The starting design is a nanobody directed at the ThiamineS protein from Methanothrix. All structures and outcomes here come from computation, and none has been measured.

Target sequence: MISVSVRIFAGVESERQLVLPEGTSYYEILDLLGINPETVAITRDGVPVPFNDLVLPGEIEIIRVVSAG

Starting nanobody: QVQLVESGGGLVQAGDSLRLSCAASGRISSNAAVAWFRQAPGKEREFVAAIHWRRGIEYYADSVRGRFTISKDNAKNTVNLRMNSLKSEDTAIYYCAAEKERKGPFGDDEEQYDYWGQGTQVTVSS

Modelled complex:
């Protein structure tokens, strides 16, 4: 099990502390939170992470992005 | 069609540990959450912890993080709450709750939970 702090910046800042089995992907976090992956980016230590990556312990931010044509 | 029965409550002293159990009679959907909520006298019911039935992902309220551990046993159809380092502020009726199916984000919104137990009293004295 690994501990992850998820900060969500969707107008109003929120935070959620999750404990995950090893092998959990960032896609799974978005699915659990009901967040459309096309509408956000995830950063860890300020660096974007691919949604297919396995989640590492620590803090991540989920940031709403504007889809530009 | 799911009935939930909590057990394990009682009177303990501050600093003690206690283990609550929630037995389900019926199938819990694989995508559903099972959670513990609590209600102290004169207060609104508040979220304690949740676990995703299939994935085993756990979510904790800040007030209990590091002290309480939620766990599940799919074979026994049970969810447990181990409560360590109990404080007087943990005194409450503890309710087990389960979603029929996920309606929104995994987490702390009690309106998403369809099945509720009768509750078990935990009293922490100094």
């Amino acid at each position: 099990m690994i501990s992850v702090s998820v900060r969500i910046f969707a107008g109003v800042e929120s935070e959620r502390q999750l404990v995950l089995p090893e092998g959990t992907s960032y896609y799974e976090i978005l699915d659990l939170l009901g967040i459309n992956p096309e509408t956000v980016a995830i950063t860890r230590d300020g660096v974007p992470v691919p949604f297919n990556d396995l989640v590492l312990p620590g803090e991540i931010e989920i940031i709403r992005v504007v889809s530009a044509g | 069609q799911v009935q939930l029965v909590e057990s394990g409550g009682g009177l303990v002293q501050a600093g003690d540990s206690l283990r609550l159990s929630c037995a389900a009679s019926g199938r819990i959907s694989s995508n559903a959450a099972v959670a513990w909520f609590r209600q102290a006298p004169g207060k609104e019911r508040e979220f304690v912890a949740a676990i995703h039935w299939r994935r085993g992902i756990e979510y904790y309220a800040d007030s209990v993080r590091g002290r309480f551990t939620i766990s599940k046993d799919n074979a026994k159809n049970t969810v447990n709450l181990r409560m360590n380092s109990l404080k007087s502020e943990d005194t409450a009726i503890y309710y087990c709750a389960a979603e029929k199916e996920r309606k929104g984000p995994f987490g702390d919104d009690e309106e998403q939970y369809d099945y509720w137990g009768q509750g078990t009293q935990v009293t922490v004295s100094s």

Residues are numbered sequentially along each chain, without an antibody numbering scheme. The nanobody's CDR2 loop lies along a target strand, Arg16 to Leu20, with its Glu58 forming a backbone hydrogen bond to target Val19. Beside that strand, a target helix presents Glu28, Asp31, Leu32 and Leu33. Binder Arg55 and Arg102 form salt bridges with Asp31, while Pro105 and Phe106 of CDR3 rest against the helix's leucines. This is the first working design.

## Ile57 to Leu

Compared with the working design, the Ile57 to Leu variant is predicted to bind far worse. Ile57 nestles against target Leu20 and Leu32, whereas the variant has no reliable placement. Leucine is equally greasy but branches farther from the backbone, so shape may matter here.

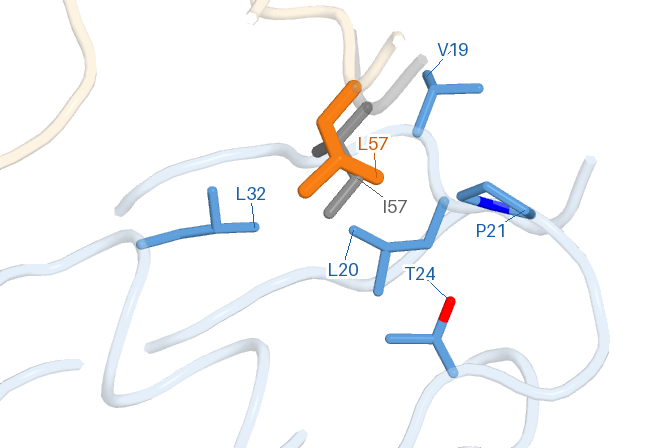
Ile57 to Leu near target Leu20 and Leu32, with the old side chain gray, the new one orange and target residues blue. Only one of the repeated predictions is pictured each time, with dashes for its possible hydrogen bonds; only those that persist from model to model count as bonds in the text.

## His52 to Met, Gly56 to Val, Ile57 to Phe

With His52 to Met, Gly56 to Val and Ile57 to Phe, the modelled binder is likely much looser. His52 and Ile57 both touch target Leu32, and Gly56 grazes Met1, Val19 and Pro21. Added bulk could crowd this patch, but no dependable structure emerges to check.

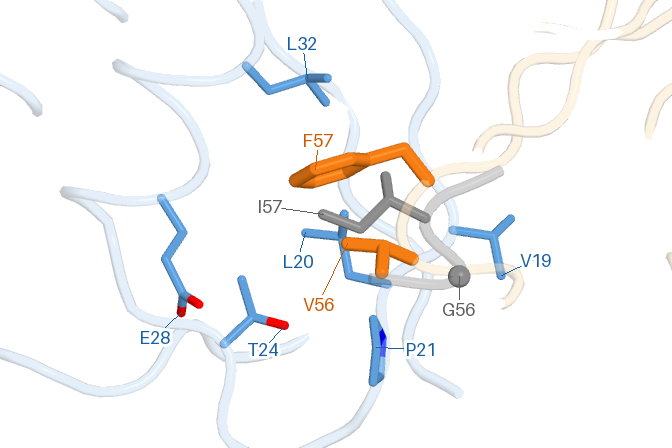
Ile57 to Phe and Gly56 to Val near target Val19, Leu20 and Leu32.

## Gly56 to Pro, Glu58 to Tyr, Arg102 to Lys

Together, Gly56 to Pro, Glu58 to Tyr and Arg102 to Lys weaken predicted binding. Proline restricts the loop near its backbone bond to target Val19, and lysine alters the partner for target Asp31. With the variant's position uncertain, no single edit can be blamed.

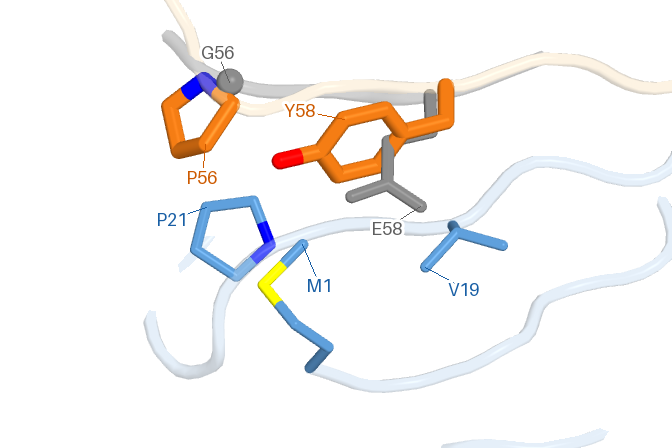
Glu58 to Tyr and Gly56 to Pro near target Met1, Val19 and Pro21.

## Gly107 to Leu

For Gly107 to Leu, predicted affinity drops sharply, and the docking becomes uncertain. Gly107 only brushes target Arg16, so its value may lie in its small size or in backbone angles that other residues resist.

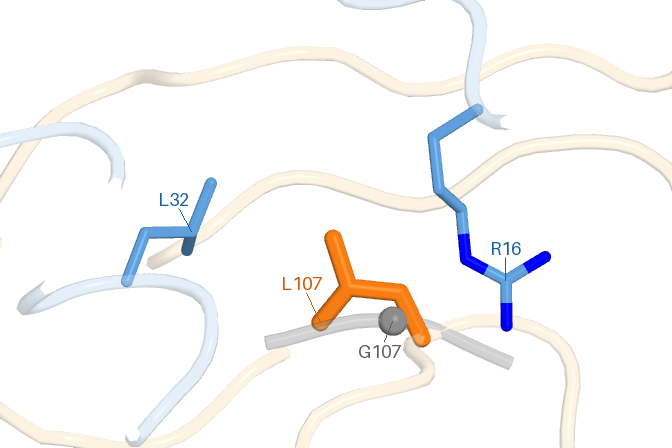
Gly107 to Leu near target Arg16 and Leu32.

## Tyr59 to Phe

Tyr59 to Phe is predicted to bind about as well as the working design. Both rings lie against target Arg16 and Leu18, suggesting the hydroxyl adds little. Tyr59 stays.

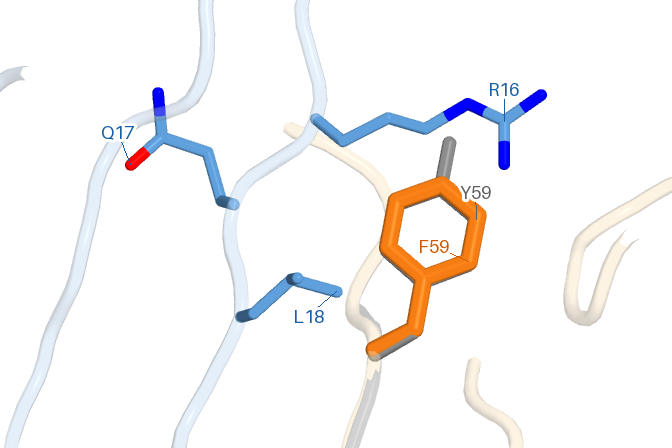
Tyr59 to Phe beside target Arg16 and Leu18.

## Arg55, Arg102 and Phe106 to Leu

Changing Arg55, Arg102 and Phe106 all to Leu gives a likely far looser binder, with no trustworthy modelled fit. Leucines cannot form the salt bridges to target Asp31, and the ring against target Leu32 disappears too. Their separate costs are unknown.

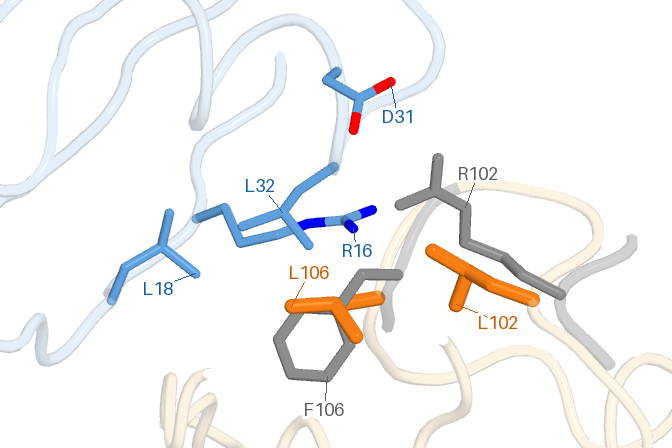
Phe106 to Leu and Arg102 to Leu, laid onto the earlier pose near target Asp31 and Leu32.

## Ile57 to Val, Arg102 to Gln

Ile57 to Val with Arg102 to Gln makes predicted binding stronger. Val57 keeps target Leu20 and Leu32 and adds Leu18, which binder Phe106 now reaches too. Gln102 gives up the salt bridge to target Asp31 and hydrogen-bonds to the backbone of Leu32. The loops may sit more snugly, though the credit cannot be divided. Both edits enter the working design.

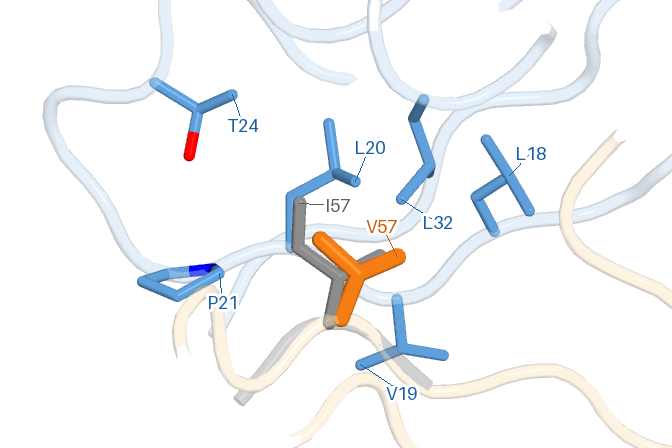
Ile57 to Val among target Leu18, Leu20 and Leu32.

## Val57 to Pro, Gln102 to Glu, Gly107 to Lys

With Val57 to Pro, Gln102 to Glu and Gly107 to Lys, computed affinity declines steeply and no clear pose remains. Glutamate cannot normally donate glutamine's hydrogen bond to the target backbone, lysine brings positive charge near target Arg16, and proline constrains CDR2. Any could contribute.

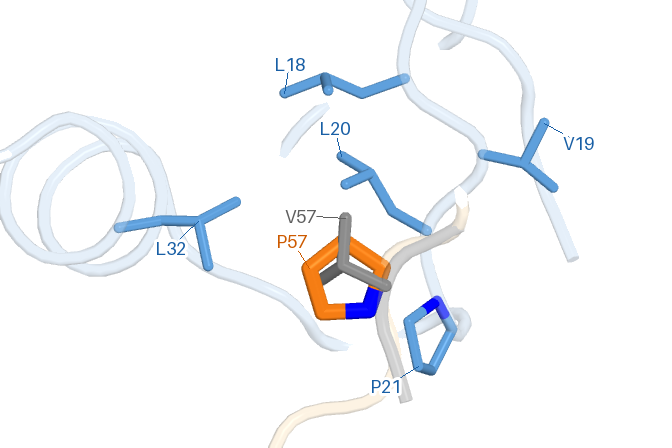
Val57 to Pro, laid onto the earlier pose near target Leu18, Leu20 and Leu32.

## Val57 to Tyr, Tyr59 to Gly, Phe106 to Tyr

The variant combining Val57 to Tyr, Tyr59 to Gly and Phe106 to Tyr is predicted to bind far worse. All three original residues touch target Leu18. The edits add bulk and hydroxyls around this greasy patch while removing a ring, a plausible reason the variant cannot be placed reliably.

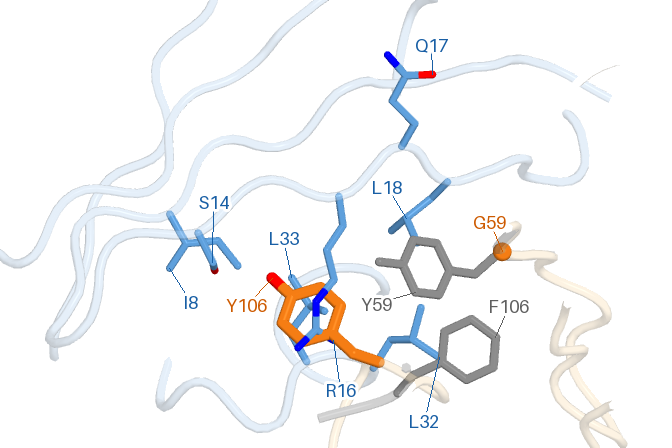
Phe106 to Tyr and Tyr59 to Gly, laid onto the earlier pose near target Arg16, Leu18 and Leu32.

## Pro105 to Met, Phe106 to Gln, Gly107 to Glu

Pro105 to Met, Phe106 to Gln and Gly107 to Glu yield a binder expected to be much looser, with an unresolved placement. The original stretch meets target Leu18, Leu32 and Leu33 and forms backbone hydrogen bonds through Phe106. Replacing it may sacrifice both loop shape and hydrophobic cover.

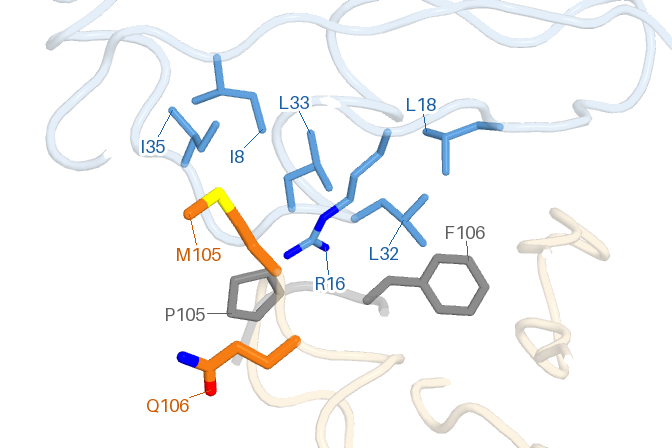
Pro105 to Met and Phe106 to Gln, laid onto the earlier pose near target Leu18, Leu32 and Leu33.

## Pro105 to Thr, Gly107 to Ala

Pro105 to Thr with Gly107 to Ala makes predicted binding far weaker. Phe106 remains, yet the pose is again uncertain. Beyond touching target Leu33 and Arg16, the proline and glycine may hold that phenylalanine in position.

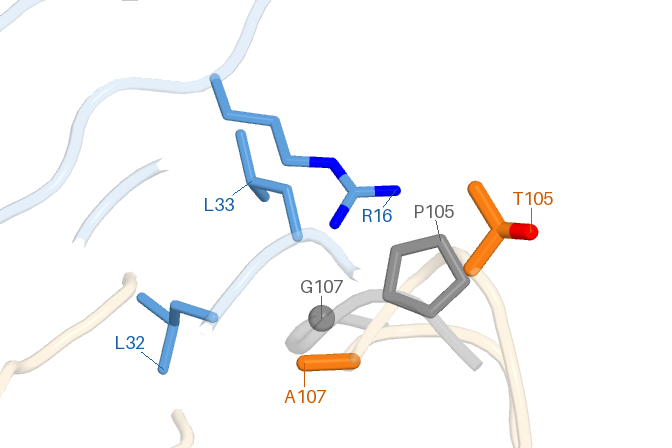
Pro105 to Thr and Gly107 to Ala, laid onto the earlier pose near target Arg16 and Leu33.

## Glu58 to Met, Gln102 to Tyr

For Glu58 to Met with Gln102 to Tyr, predicted affinity declines. Met58 preserves the contacts with target Met1 and Val19. Tyr102 keeps the hydrogen bond to target Leu32, leans against it, and also bonds to the backbone of Asp31. These contacts do not explain the decline.

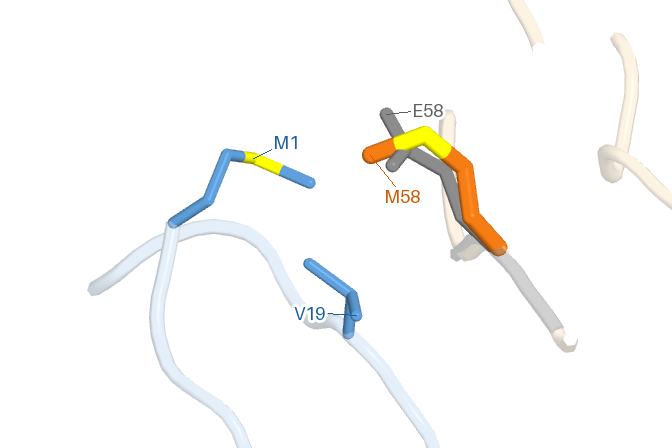
Glu58 to Met beside target Met1 and Val19.

## Tyr59 to Asp

Tyr59 to Asp is computed to bind about the same as the working design. Aspartate still touches target Leu18 and replaces ring contact with a salt bridge to Arg16, apparently an even trade. Tyr59 is retained.

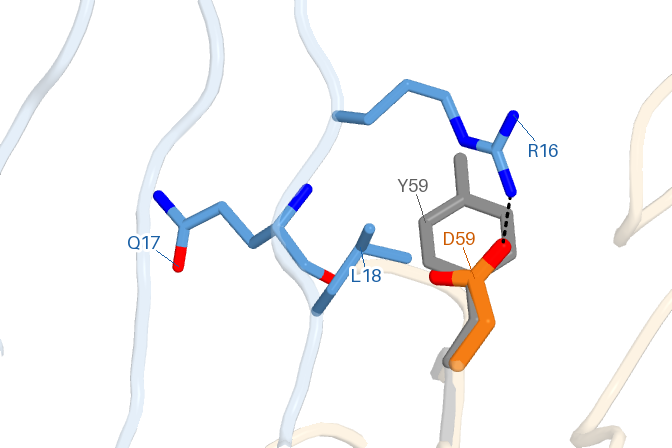
Tyr59 to Asp beside target Arg16 and Leu18.

## Arg55 to Tyr

Arg55 to Tyr gives a binder predicted to be far tighter. In the working design, Arg55 forms salt bridges with target Glu28 and Asp31. Tyrosine instead lies across Glu28, Asp31 and Leu32 and hydrogen-bonds to Asp31. Elsewhere, binder Gln102 gains a bond to the Asp31 backbone, and His52 loses touch with Leu32.

Exposed salt bridges compete with water, so a ring that covers the helix while keeping a polar bond may be worth more. Tyr55 joins the working design.

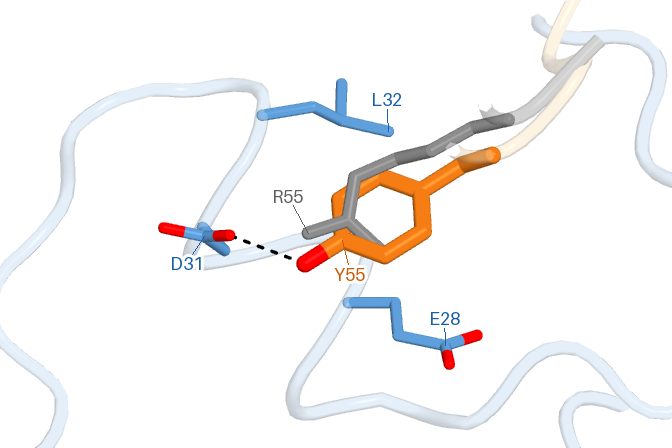
Arg55 to Tyr against target Glu28, Asp31 and Leu32.

## Glu58 and Tyr59 to Val

Changing both Glu58 and Tyr59 to Val makes predicted binding much weaker. Val58 keeps its backbone bond and contact with target Val19 but loses Met1. Val59 loses target Arg16 and only skims Gln17 and Leu18. Valine seems to lack the reach or polarity useful along this strand.

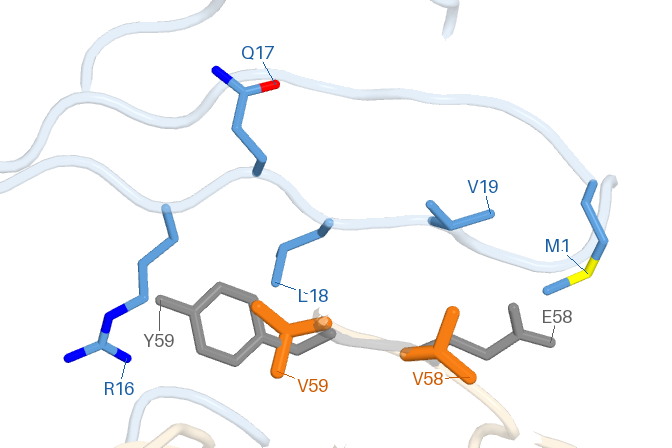
Glu58 to Val and Tyr59 to Val near target Met1, Arg16, Leu18 and Val19.

## Val57 to Ile, Glu111 to Gly

With Val57 to Ile and Glu111 to Gly, modelled affinity falls. Isoleucine touches the same target leucines as valine, and position 111 has no lasting target contact either way. The contacts leave the cause open.

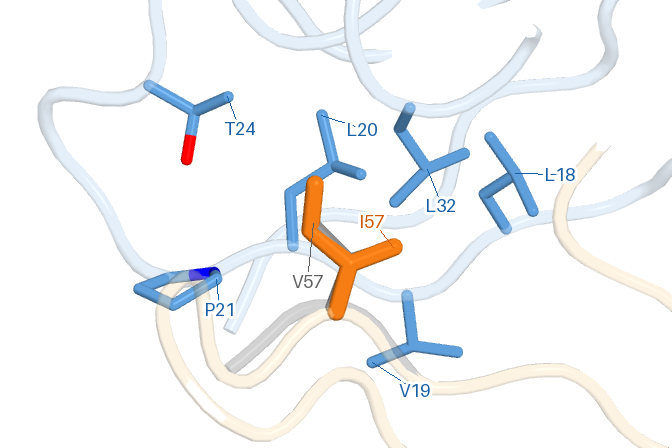
Val57 to Ile among target Leu18, Leu20 and Leu32.

## Ser29 to Ala, Glu58 to Leu, Tyr59 to Asp

Against the working design, Ser29 to Ala, Glu58 to Leu and Tyr59 to Asp together are predicted to bind better. Leu58 keeps the backbone bond and offers a nonpolar side chain to target Met1 and Val19. Asp59 pairs with target Arg16, while position 29 makes no steady contact. Since Asp59 alone made little difference earlier, Leu58 is a plausible contributor, though it is never tested alone. All three are carried forward.

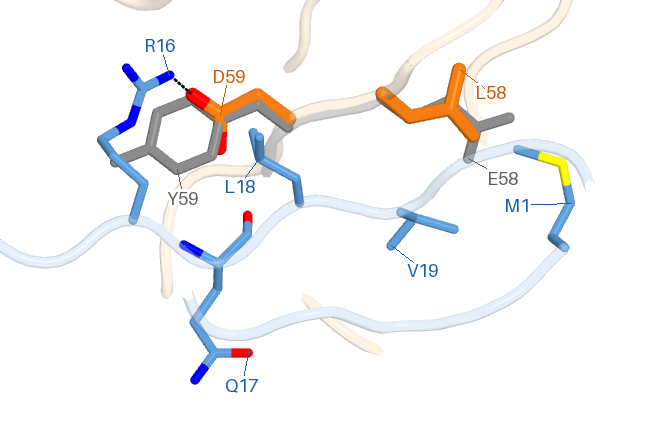
Glu58 to Leu and Tyr59 to Asp near target Met1, Arg16, Leu18 and Val19.

## Tyr55 to Leu, Leu58 to Glu, Asp59 to Tyr

Tyr55 to Leu, Leu58 to Glu and Asp59 to Tyr leave the modelled binder likely looser. Leu55 touches target Glu28 and Leu32 but loses Asp31, which pairs with binder Arg54 instead. The other edits restore the starting residues and remove the salt bridge to target Arg16. Either loss, or the charge returning beside target Val19, may matter.

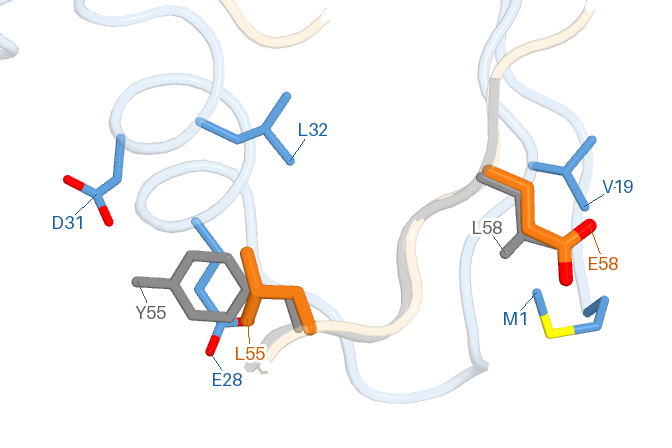
Leu58 to Glu and Tyr55 to Leu near target Met1, Val19, Asp31 and Leu32.

## What this target wants

The best design carries Ala29, Tyr55, Val57, Leu58, Asp59 and Gln102. It is predicted to bind far better than the start, with a confidently modelled interface.

Final nanobody: QVQLVESGGGLVQAGDSLRLSCAASGRIASNAAVAWFRQAPGKEREFVAAIHWRYGVLDYADSVRGRFTISKDNAKNTVNLRMNSLKSEDTAIYYCAAEKEQKGPFGDDEEQYDYWGQGTQVTVSS

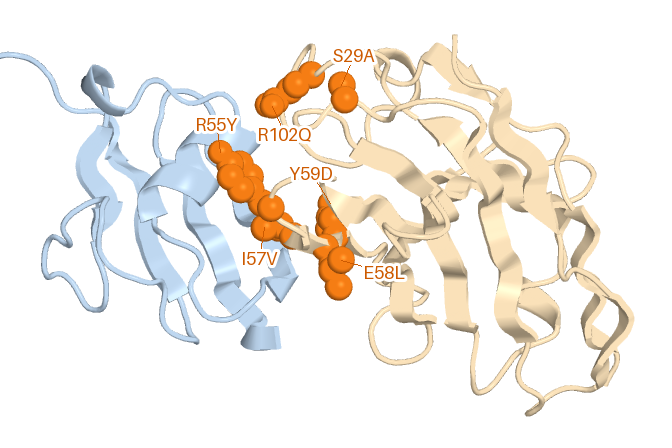
The final complex, with the target pale blue, the binder pale orange and changed side chains as orange spheres.

The predictions favor covering target Leu18, Leu20 and Leu32 with closely fitting side chains: a compact, beta-branched valine at binder position 57 and phenylalanine at 106. Tyrosine at 55, which spans the helix and bonds to target Asp31, is the clearest single gain. Glutamine at 102 supplies hydrogen bonds to the helix backbone.

Along the target strand, the favored design has leucine at 58 against Met1 and Val19, with its backbone bond intact, supported by binder Tyr60 and Arg65. Position 59 accepts an aromatic ring or an aspartate facing target Arg16.

The predictions argue against leucine or rings at 57, paired valines at 58 and 59, and disturbing Pro105, Phe106 and Gly107. Much of that evidence comes from combined edits, but leucine alone at either 57 or 107 sharply weakens predicted binding.